Student: How does a binder grip a site made largely of loops, where hydrophobic side chains lie among polar backbone groups? The target is a 4Fe-4S ferredoxin-type domain-containing protein from Streptosporangiaceae, and the binder is a nanobody.

Target sequence: MSGVRDLLEEYHGLHVAPVQEGHERIAWATPTARCVRVRVREHTCSGCAPCYEFCVAGGLAFIRRSVKGVIHETVWTTTAEAERVWAAMLRGEAR

Starting nanobody: EVQLVESGGGLVQAGGSLRLSCVASGIDISLNPMAWYRQPPGNERDWVATIIYDYTEYADSVKGRFTVSRDNAKNTLYLQMNSLEPEDTATYYCWDFYDQIWGQGTLVTVSS

The predicted pose of the binder on its target:
């Protein structure tokens, strides 16, 4: 009943669609130190694994992925490029 | 050793213009996203402008008045500030996103 449990727990984060065949491969890297103040603009459901966060700072953005305490991040890009990747990821077109 | 050295700050009347420079050594600034931040007296550092490749982004408070650019031959980042307001008074810092370093800052004082 795990799927019903998500509904019963008032699931409020964004959902990530199942990955599609032939999807774009996101380049995940280990985290770098972030000296500037970073703001999480959007996130997927915190009760799901992986959990994804759209992070912004200084007019740039990156995406953060958390799986069982293991963190990976994309590099800094323009917000427009990060938004494209974010939307594609949510639709299952990138992972 | 990587260093960023800001210069060009000073006292200027409201409505005036000033150009700040950030000279880099030990890195090639054409390869890294670079930014200007500012710290008003008694406040936190606020983002001002960023350049990545040919793209620039600006904080809403400076759009249309400030222009960030770089001269790759001189390994120098610039901030052209026009139509200055007293609220622009701050210490301005250069920031390298990849190397995670700040310069020492240059003080800009805009008098009314």
């Amino acid at each position: 009943m795990s799927g019903v449990r998500d509904l019963l727990e008032e699931y409020h984060g964004l959902h990530v669609a199942p990955v599609q065949e032939g999807h774009e491969r996101i380049a995940w890297a280990t985290p770098t130190a972030r000296c500037v103040r970073v703001r999480v603009r959007e996130h997927t459901c915190s009760g799901c694994a992986p959990c994804y966060e759209f992070c912004v700072a200084g007019g740039l953005a990156f995406i953060r992925r958390s799986v069982k305490g293991v963190i990976h991040e994309t590099v800094w890009t323009t917000t427009a490029e990060a938004e494209r990747v974010w939307a594609a990821m949510l639709r299952g077109e990138a992972r | 050793e990587v260093q960023l050295v800001e210069s060009g700050g000073g006292l200027v009347q409201a409505g005036g213009s000033l150009r700040l420079s950030c000279v880099a050594s030990g890195i090639d600034i054409s390869l890294n996203p670079m930014a200007w931040y500012r710290q008003p007296p008694g406040n936190e550092r606020d983002w001002v402008a960023t350049i990545i490749y040919d793209y620039t982004e600006y904080a809403d408070s400076v759009k249309g008045r400030f222009t960030v650019s770089r001269d790759n031959a001189k390994n120098t980042l610039y901030l052209q500030m026009n139509s200055l307001e007293p609220e622009d008074t701050a210490t301005y810092y250069c920031w390298d996103f990849y190397d995670q370093i700040w310069g020492q800052g240059t003080l800009v004082t805009v008098s009314s």

Tutor: It has to cover the greasy surface without stranding polar groups away from water. Every structure and binding outcome here comes from computation, with nothing measured. Numbering is sequential along each chain, without an antibody scheme.

At the start, the nanobody's P33, T50, I52 and F97 gather around target L60, while its Y37, W95 and W102 cover target V36. Binder W47 and T50 hydrogen-bond to the backbone of target G58, and binder E44 forms a salt bridge with target R37.

Student: Take that design as the parent. Characterise the binding outcome of I52K, Y55G and F97L together.

Tutor: Greatly impaired binding is predicted. In the parent's CDR2, I52 rests on target L60 and T77, and Y55 on target T78. In CDR3, F97 meets target G58, L60 and W76. The candidate has no reliable bound arrangement. Removing two rings and adding a charge plausibly strips away hydrophobic cover, but no single edit can be blamed. The parent stays.

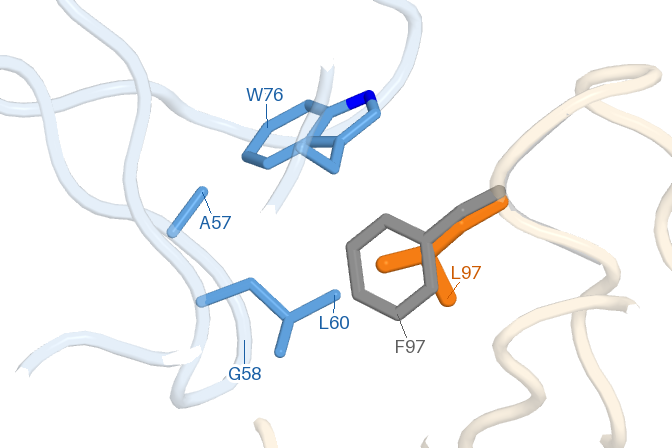
F97L is laid onto the earlier design's pose, with the old side chain gray, the new one orange and target A57, G58, L60 and W76 blue. In every panel, a dashed line is a polar contact in that particular model; only those that persist from model to model count as bonds in the text.

Student: Does binding get worse or better with W95F?

Tutor: Better, by prediction, and this candidate becomes the parent. The smaller ring at this CDR3 position still lies against target C35 and V36. Binder F97 gains contact with target A57, and binder Q100 with target C35. Meanwhile Q100 loses its hydrogen bond to the backbone of target A33, and binder Y98 leaves target W76. Phenylalanine may supply enough cover while letting the loop settle differently.

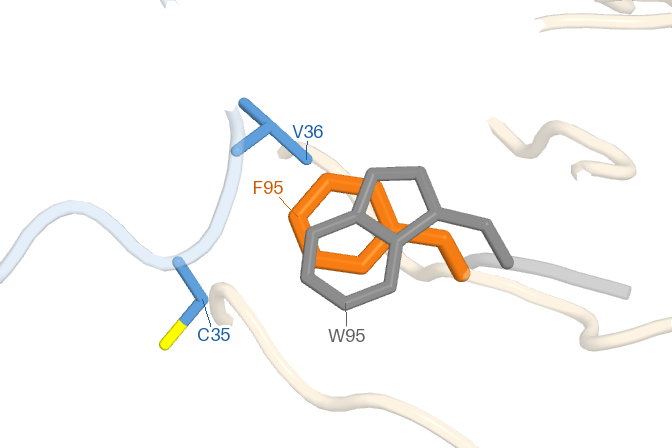
W95F is shown with target C35 and V36.

Student: How is the favourability of binding affected by F97Y?

Tutor: It is predicted to fall sharply, so F97 stays. That ring sits among target A57, G58, L60 and W76, and with tyrosine the nanobody cannot be placed with confidence. The only addition is a hydroxyl, which suggests that this hollow lacks either room or a hydrogen-bond partner for it.

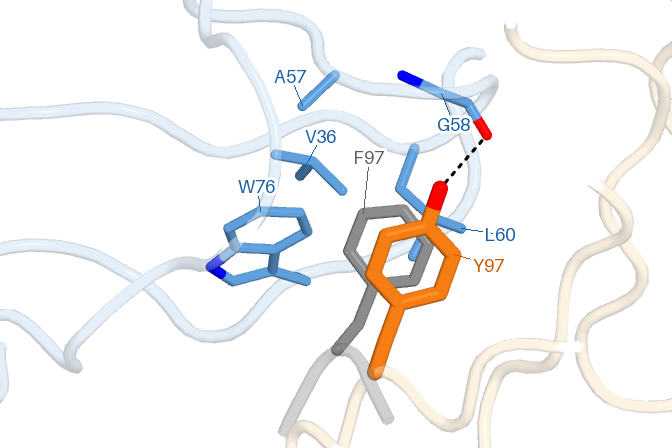
F97Y is shown with target V36, A57, G58, L60 and W76.

Student: Characterise the outcome of F97E.

Tutor: Severely impaired binding is expected, and the edit is dropped. The parent's aromatic contact with target L60 and W76 gives way to an uncertain complex. A carboxylate is costly to pull out of water, and these neighbours probably offer little in return.

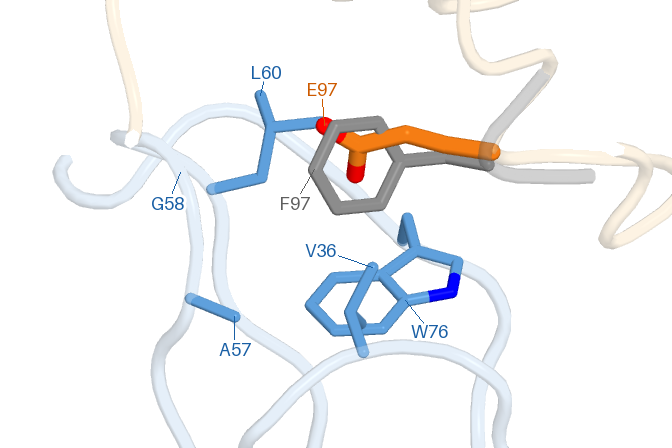
F97E is laid onto the earlier pose beside target V36, A57, G58, L60 and W76.

Student: Is binding worse or better with E57Y, F95Q and F97Y combined?

Tutor: Much worse, the prediction says, so the parent stands. Binder E57 only grazes target G59, whereas F95 covers target C35 and V36, and F97 lies against target L60 and W76. No dependable arrangement emerges for the candidate. F97Y is already damaging alone, so this says little about the other two edits.

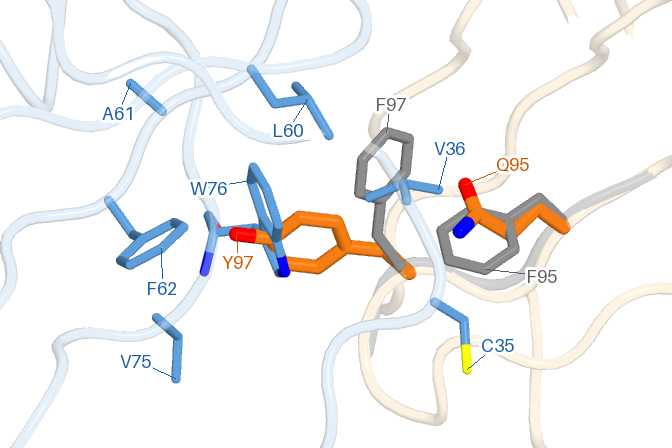
F97Y and F95Q are laid onto the earlier pose beside target C35, V36, L60, A61, F62, V75 and W76.

Student: What does Q100R do to the favourability of binding?

Tutor: It goes down in the prediction, and the edit is not kept. The parent's Q100, in CDR3, leans on target C35 and hydrogen-bonds to its backbone. With arginine, the binding geometry is uncertain. A longer, charged side chain may be hard to accommodate so close to the target's main chain.

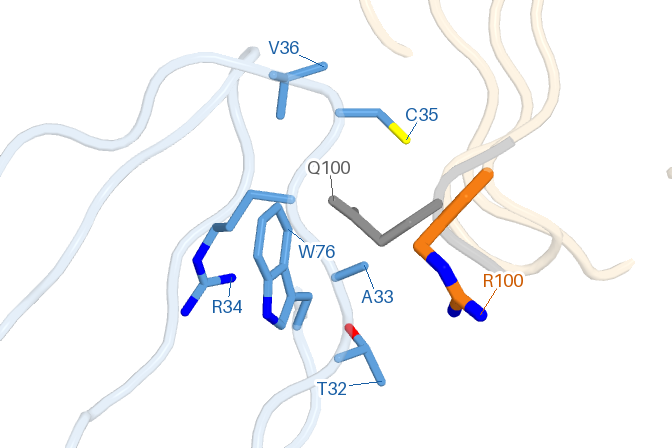
Q100R is shown with target T32, A33, R34, C35, V36 and W76.

Student: Describe the binding outcome of I52G.

Tutor: Heavily impaired, as computed, so the parent is retained. Isoleucine contacts target L60 and T77, while the glycine candidate finds no convincing placement. Glycine removes the side chain and makes the backbone more flexible, and either change could unsettle CDR2.

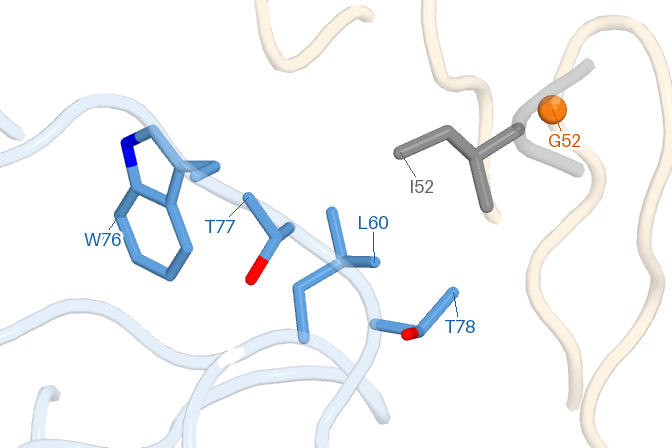
I52G is shown with target L60, W76, T77 and T78.

Student: Can you tell me whether Q100L makes binding worse or better?

Tutor: Worse, according to the prediction, and it is set aside. Leucine touches target R34 and C35, but glutamine's hydrogen bond to the C35 backbone disappears, and binder F97 loses target A57. Nonpolar contact seems a poor substitute for a polar link along this loop.

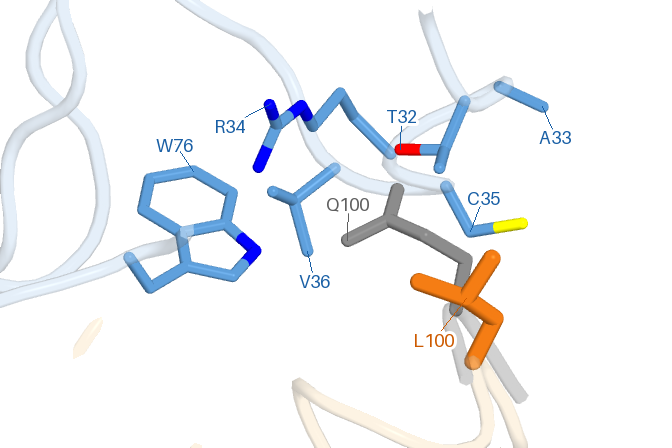
Q100L is shown with target T32, A33, R34, C35, V36 and W76.

Student: How does the favourability of binding respond to I52F?

Tutor: It is predicted to rise, making this the new parent. Isoleucine presses on target L60 and T77, yet phenylalanine only brushes target W76, T77 and T78, so its own contacts do not explain the gain. The benefit may be indirect: binder Y55 now meets target G59 and hydrogen-bonds to its backbone, and binder Y98 returns to target W76.

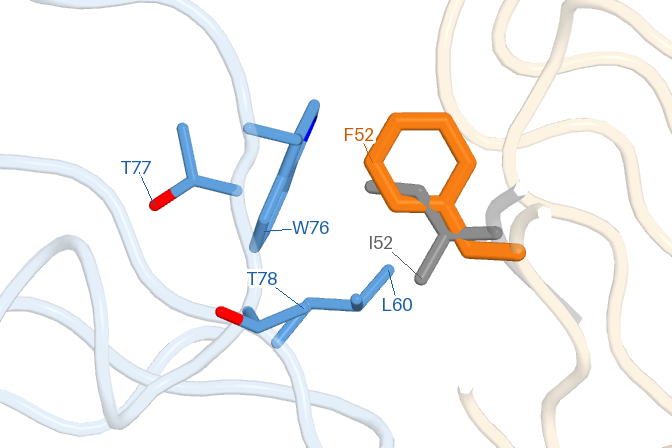
I52F is shown with target L60, W76, T77 and T78.

Student: Characterise the outcome of Y98F.

Tutor: Essentially unchanged binding is predicted, and the parent keeps Y98. Either ring at this CDR3 position rests on target W76, so the hydroxyl appears to contribute little.

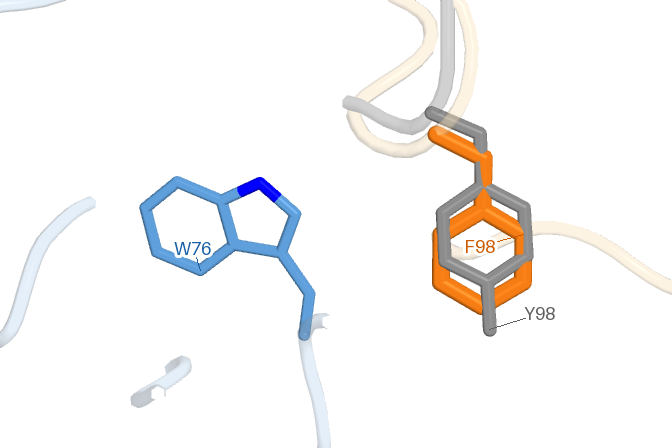
Y98F is shown with target W76.

Student: Does the Q100S candidate bind worse or better?

Tutor: Better, as modelled, and it takes over as parent. Glutamine contacts target R34 and C35 and hydrogen-bonds to the C35 backbone. Serine still touches C35 but bonds to the backbone of target A33 and R34. Elsewhere, binder D46 gains a salt bridge with target R37, and binder F97 loses target A57. Taken with arginine and leucine, this suggests that a short polar side chain fits best against the loop.

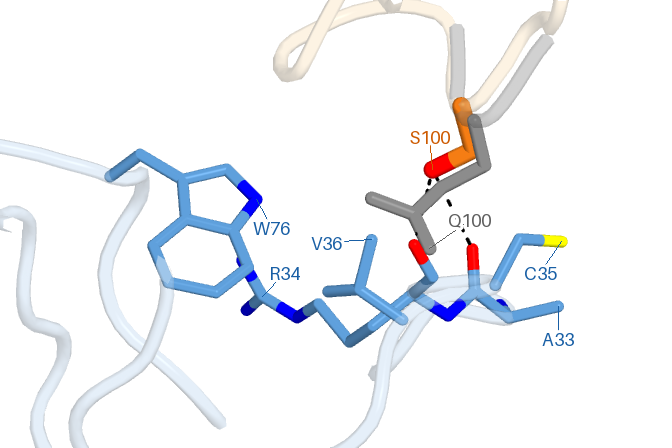
Q100S is shown with target A33, R34, C35, V36 and W76.

Student: How is the favourability of binding affected by E57D?

Tutor: It is computed to stay about level, so the parent is unchanged. Both acids at this CDR2 position merely skim target G59, and shortening the side chain probably leaves little to gain or lose.

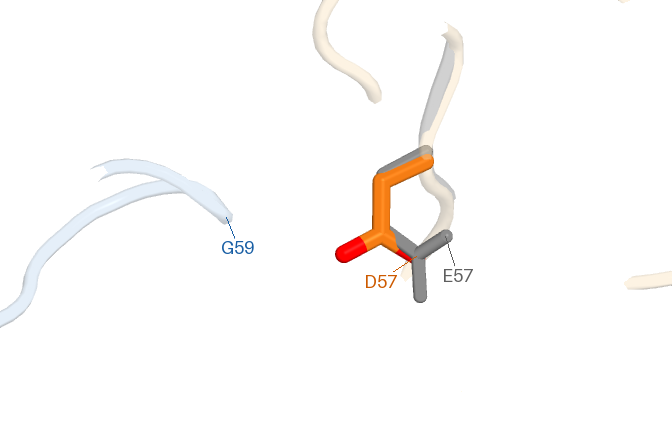
E57D is shown with target G59.

Student: Describe the outcome of Y55F, E57D and Y98K together.

Tutor: Improved binding is predicted, and all three edits enter the parent. F55 keeps tyrosine's contacts with target G59, L60 and T78 but lacks its hydrogen bond to the G59 backbone. Binder D57 still just skims target G59. K98 gives up target W76 and has no stable partner. These losses do not explain the improvement. E57D is neutral alone, which hints at the other edits, but neither is isolated.

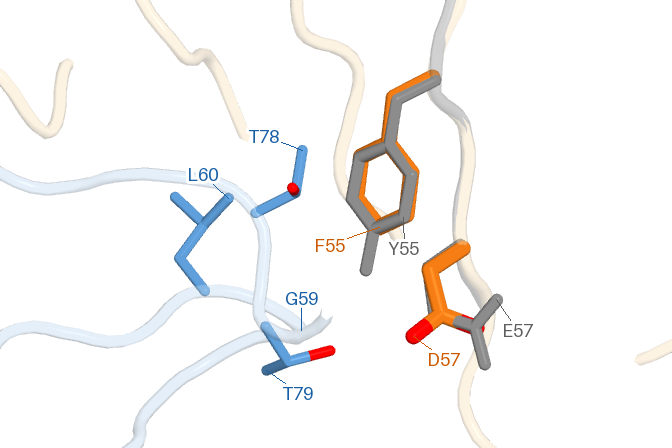
Y55F and E57D are shown with target G59, L60, T78 and T79.

Student: Is binding worse or better with T50I?

Tutor: Far worse, in the prediction, so T50 remains. This CDR2 threonine both hydrogen-bonds to the backbone of target G58 and touches target L60. The isoleucine candidate has no trustworthy bound geometry. It loses the hydroxyl and adds bulk, which could crowd the target backbone while leaving it short of a partner.

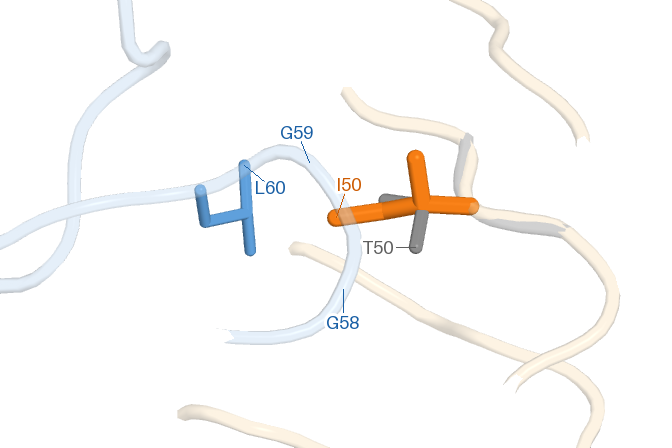
T50I is laid onto the earlier pose beside target G58, G59 and L60.

Student: What happens to the favourability of binding with T50A, F97I and S100R?

Tutor: It is expected to drop steeply, and the parent holds. T50 bonds to target G58, F97 covers target L60 and W76, and S100 bonds to target A33 and R34. With all three replaced, the complex is too uncertain to read. Losing two hydroxyls and a ring could harm each patch, but their shares cannot be separated.

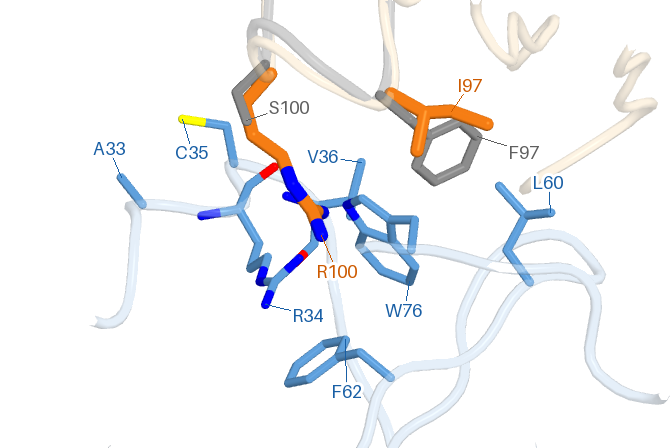
F97I and S100R are laid onto the earlier pose beside target A33, R34, C35, V36, L60, F62 and W76.

Student: Characterise the outcome of F97L alone.

Tutor: Greatly impaired binding is predicted, so F97 is kept. Phenylalanine lies against target L60 and W76, whereas leucine yields no reliable placement. Hydrophobicity alone appears insufficient, and the ring's size and flat face probably matter.

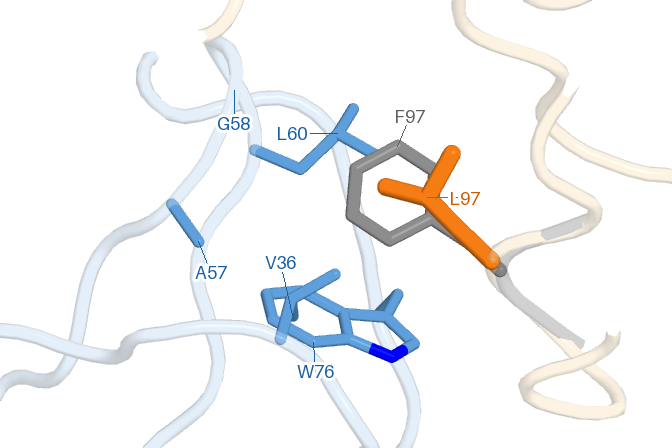
F97L is laid onto the earlier pose beside target V36, A57, G58, L60 and W76.

Student: Which design comes out best overall?

Tutor: The current parent, which carries I52F, Y55F, E57D, W95F, Y98K and Q100S. Its predicted binding is far better than the starting nanobody's, and its interface is modelled with confidence.

Final sequence: EVQLVESGGGLVQAGGSLRLSCVASGIDISLNPMAWYRQPPGNERDWVATIFYDFTDYADSVKGRFTVSRDNAKNTLYLQMNSLEPEDTATYYCFDFKDSIWGQGTLVTVSS

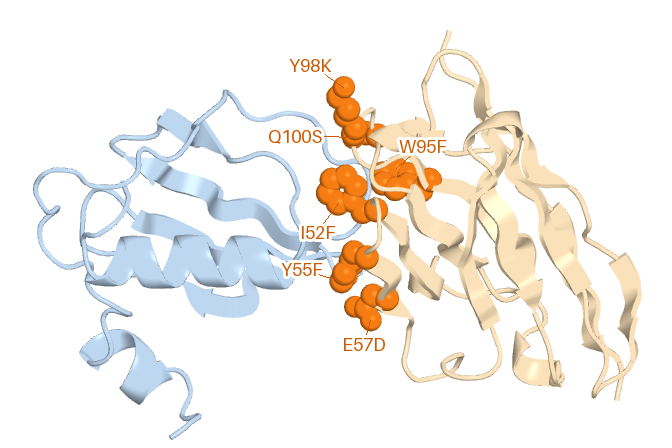
The whole final complex is shown with the target pale blue, the binder pale orange and the side chains that differ from the start as orange spheres.

Student: What does this target want from a binder?

Tutor: The predictions favour aromatic cover for its hydrophobic side chains and small hydroxyl residues for its backbone. The clearest preference is binder F97 against target L60 and W76. Phenylalanine also does better than tryptophan at binder position 95, over target C35 and V36, and better than isoleucine at 52, perhaps indirectly. Binder F55 covers target G59, L60 and T78, though its support comes only from a combined edit.

For polar contacts, they favour binder T50 at the backbone of target G58, and binder S100 at the backbone of target A33 and R34. The unedited framework contributes in the model too: Y37 and W102 cover target V36, W47 lies on target G58 and G59, and E44 and D46 pair with target R37. Binder positions 57 and 98 seem more tolerant.

On the binder, the predictions argue against tyrosine, glutamate or leucine at 97, glycine at 52, isoleucine at 50, and arginine or leucine at 100.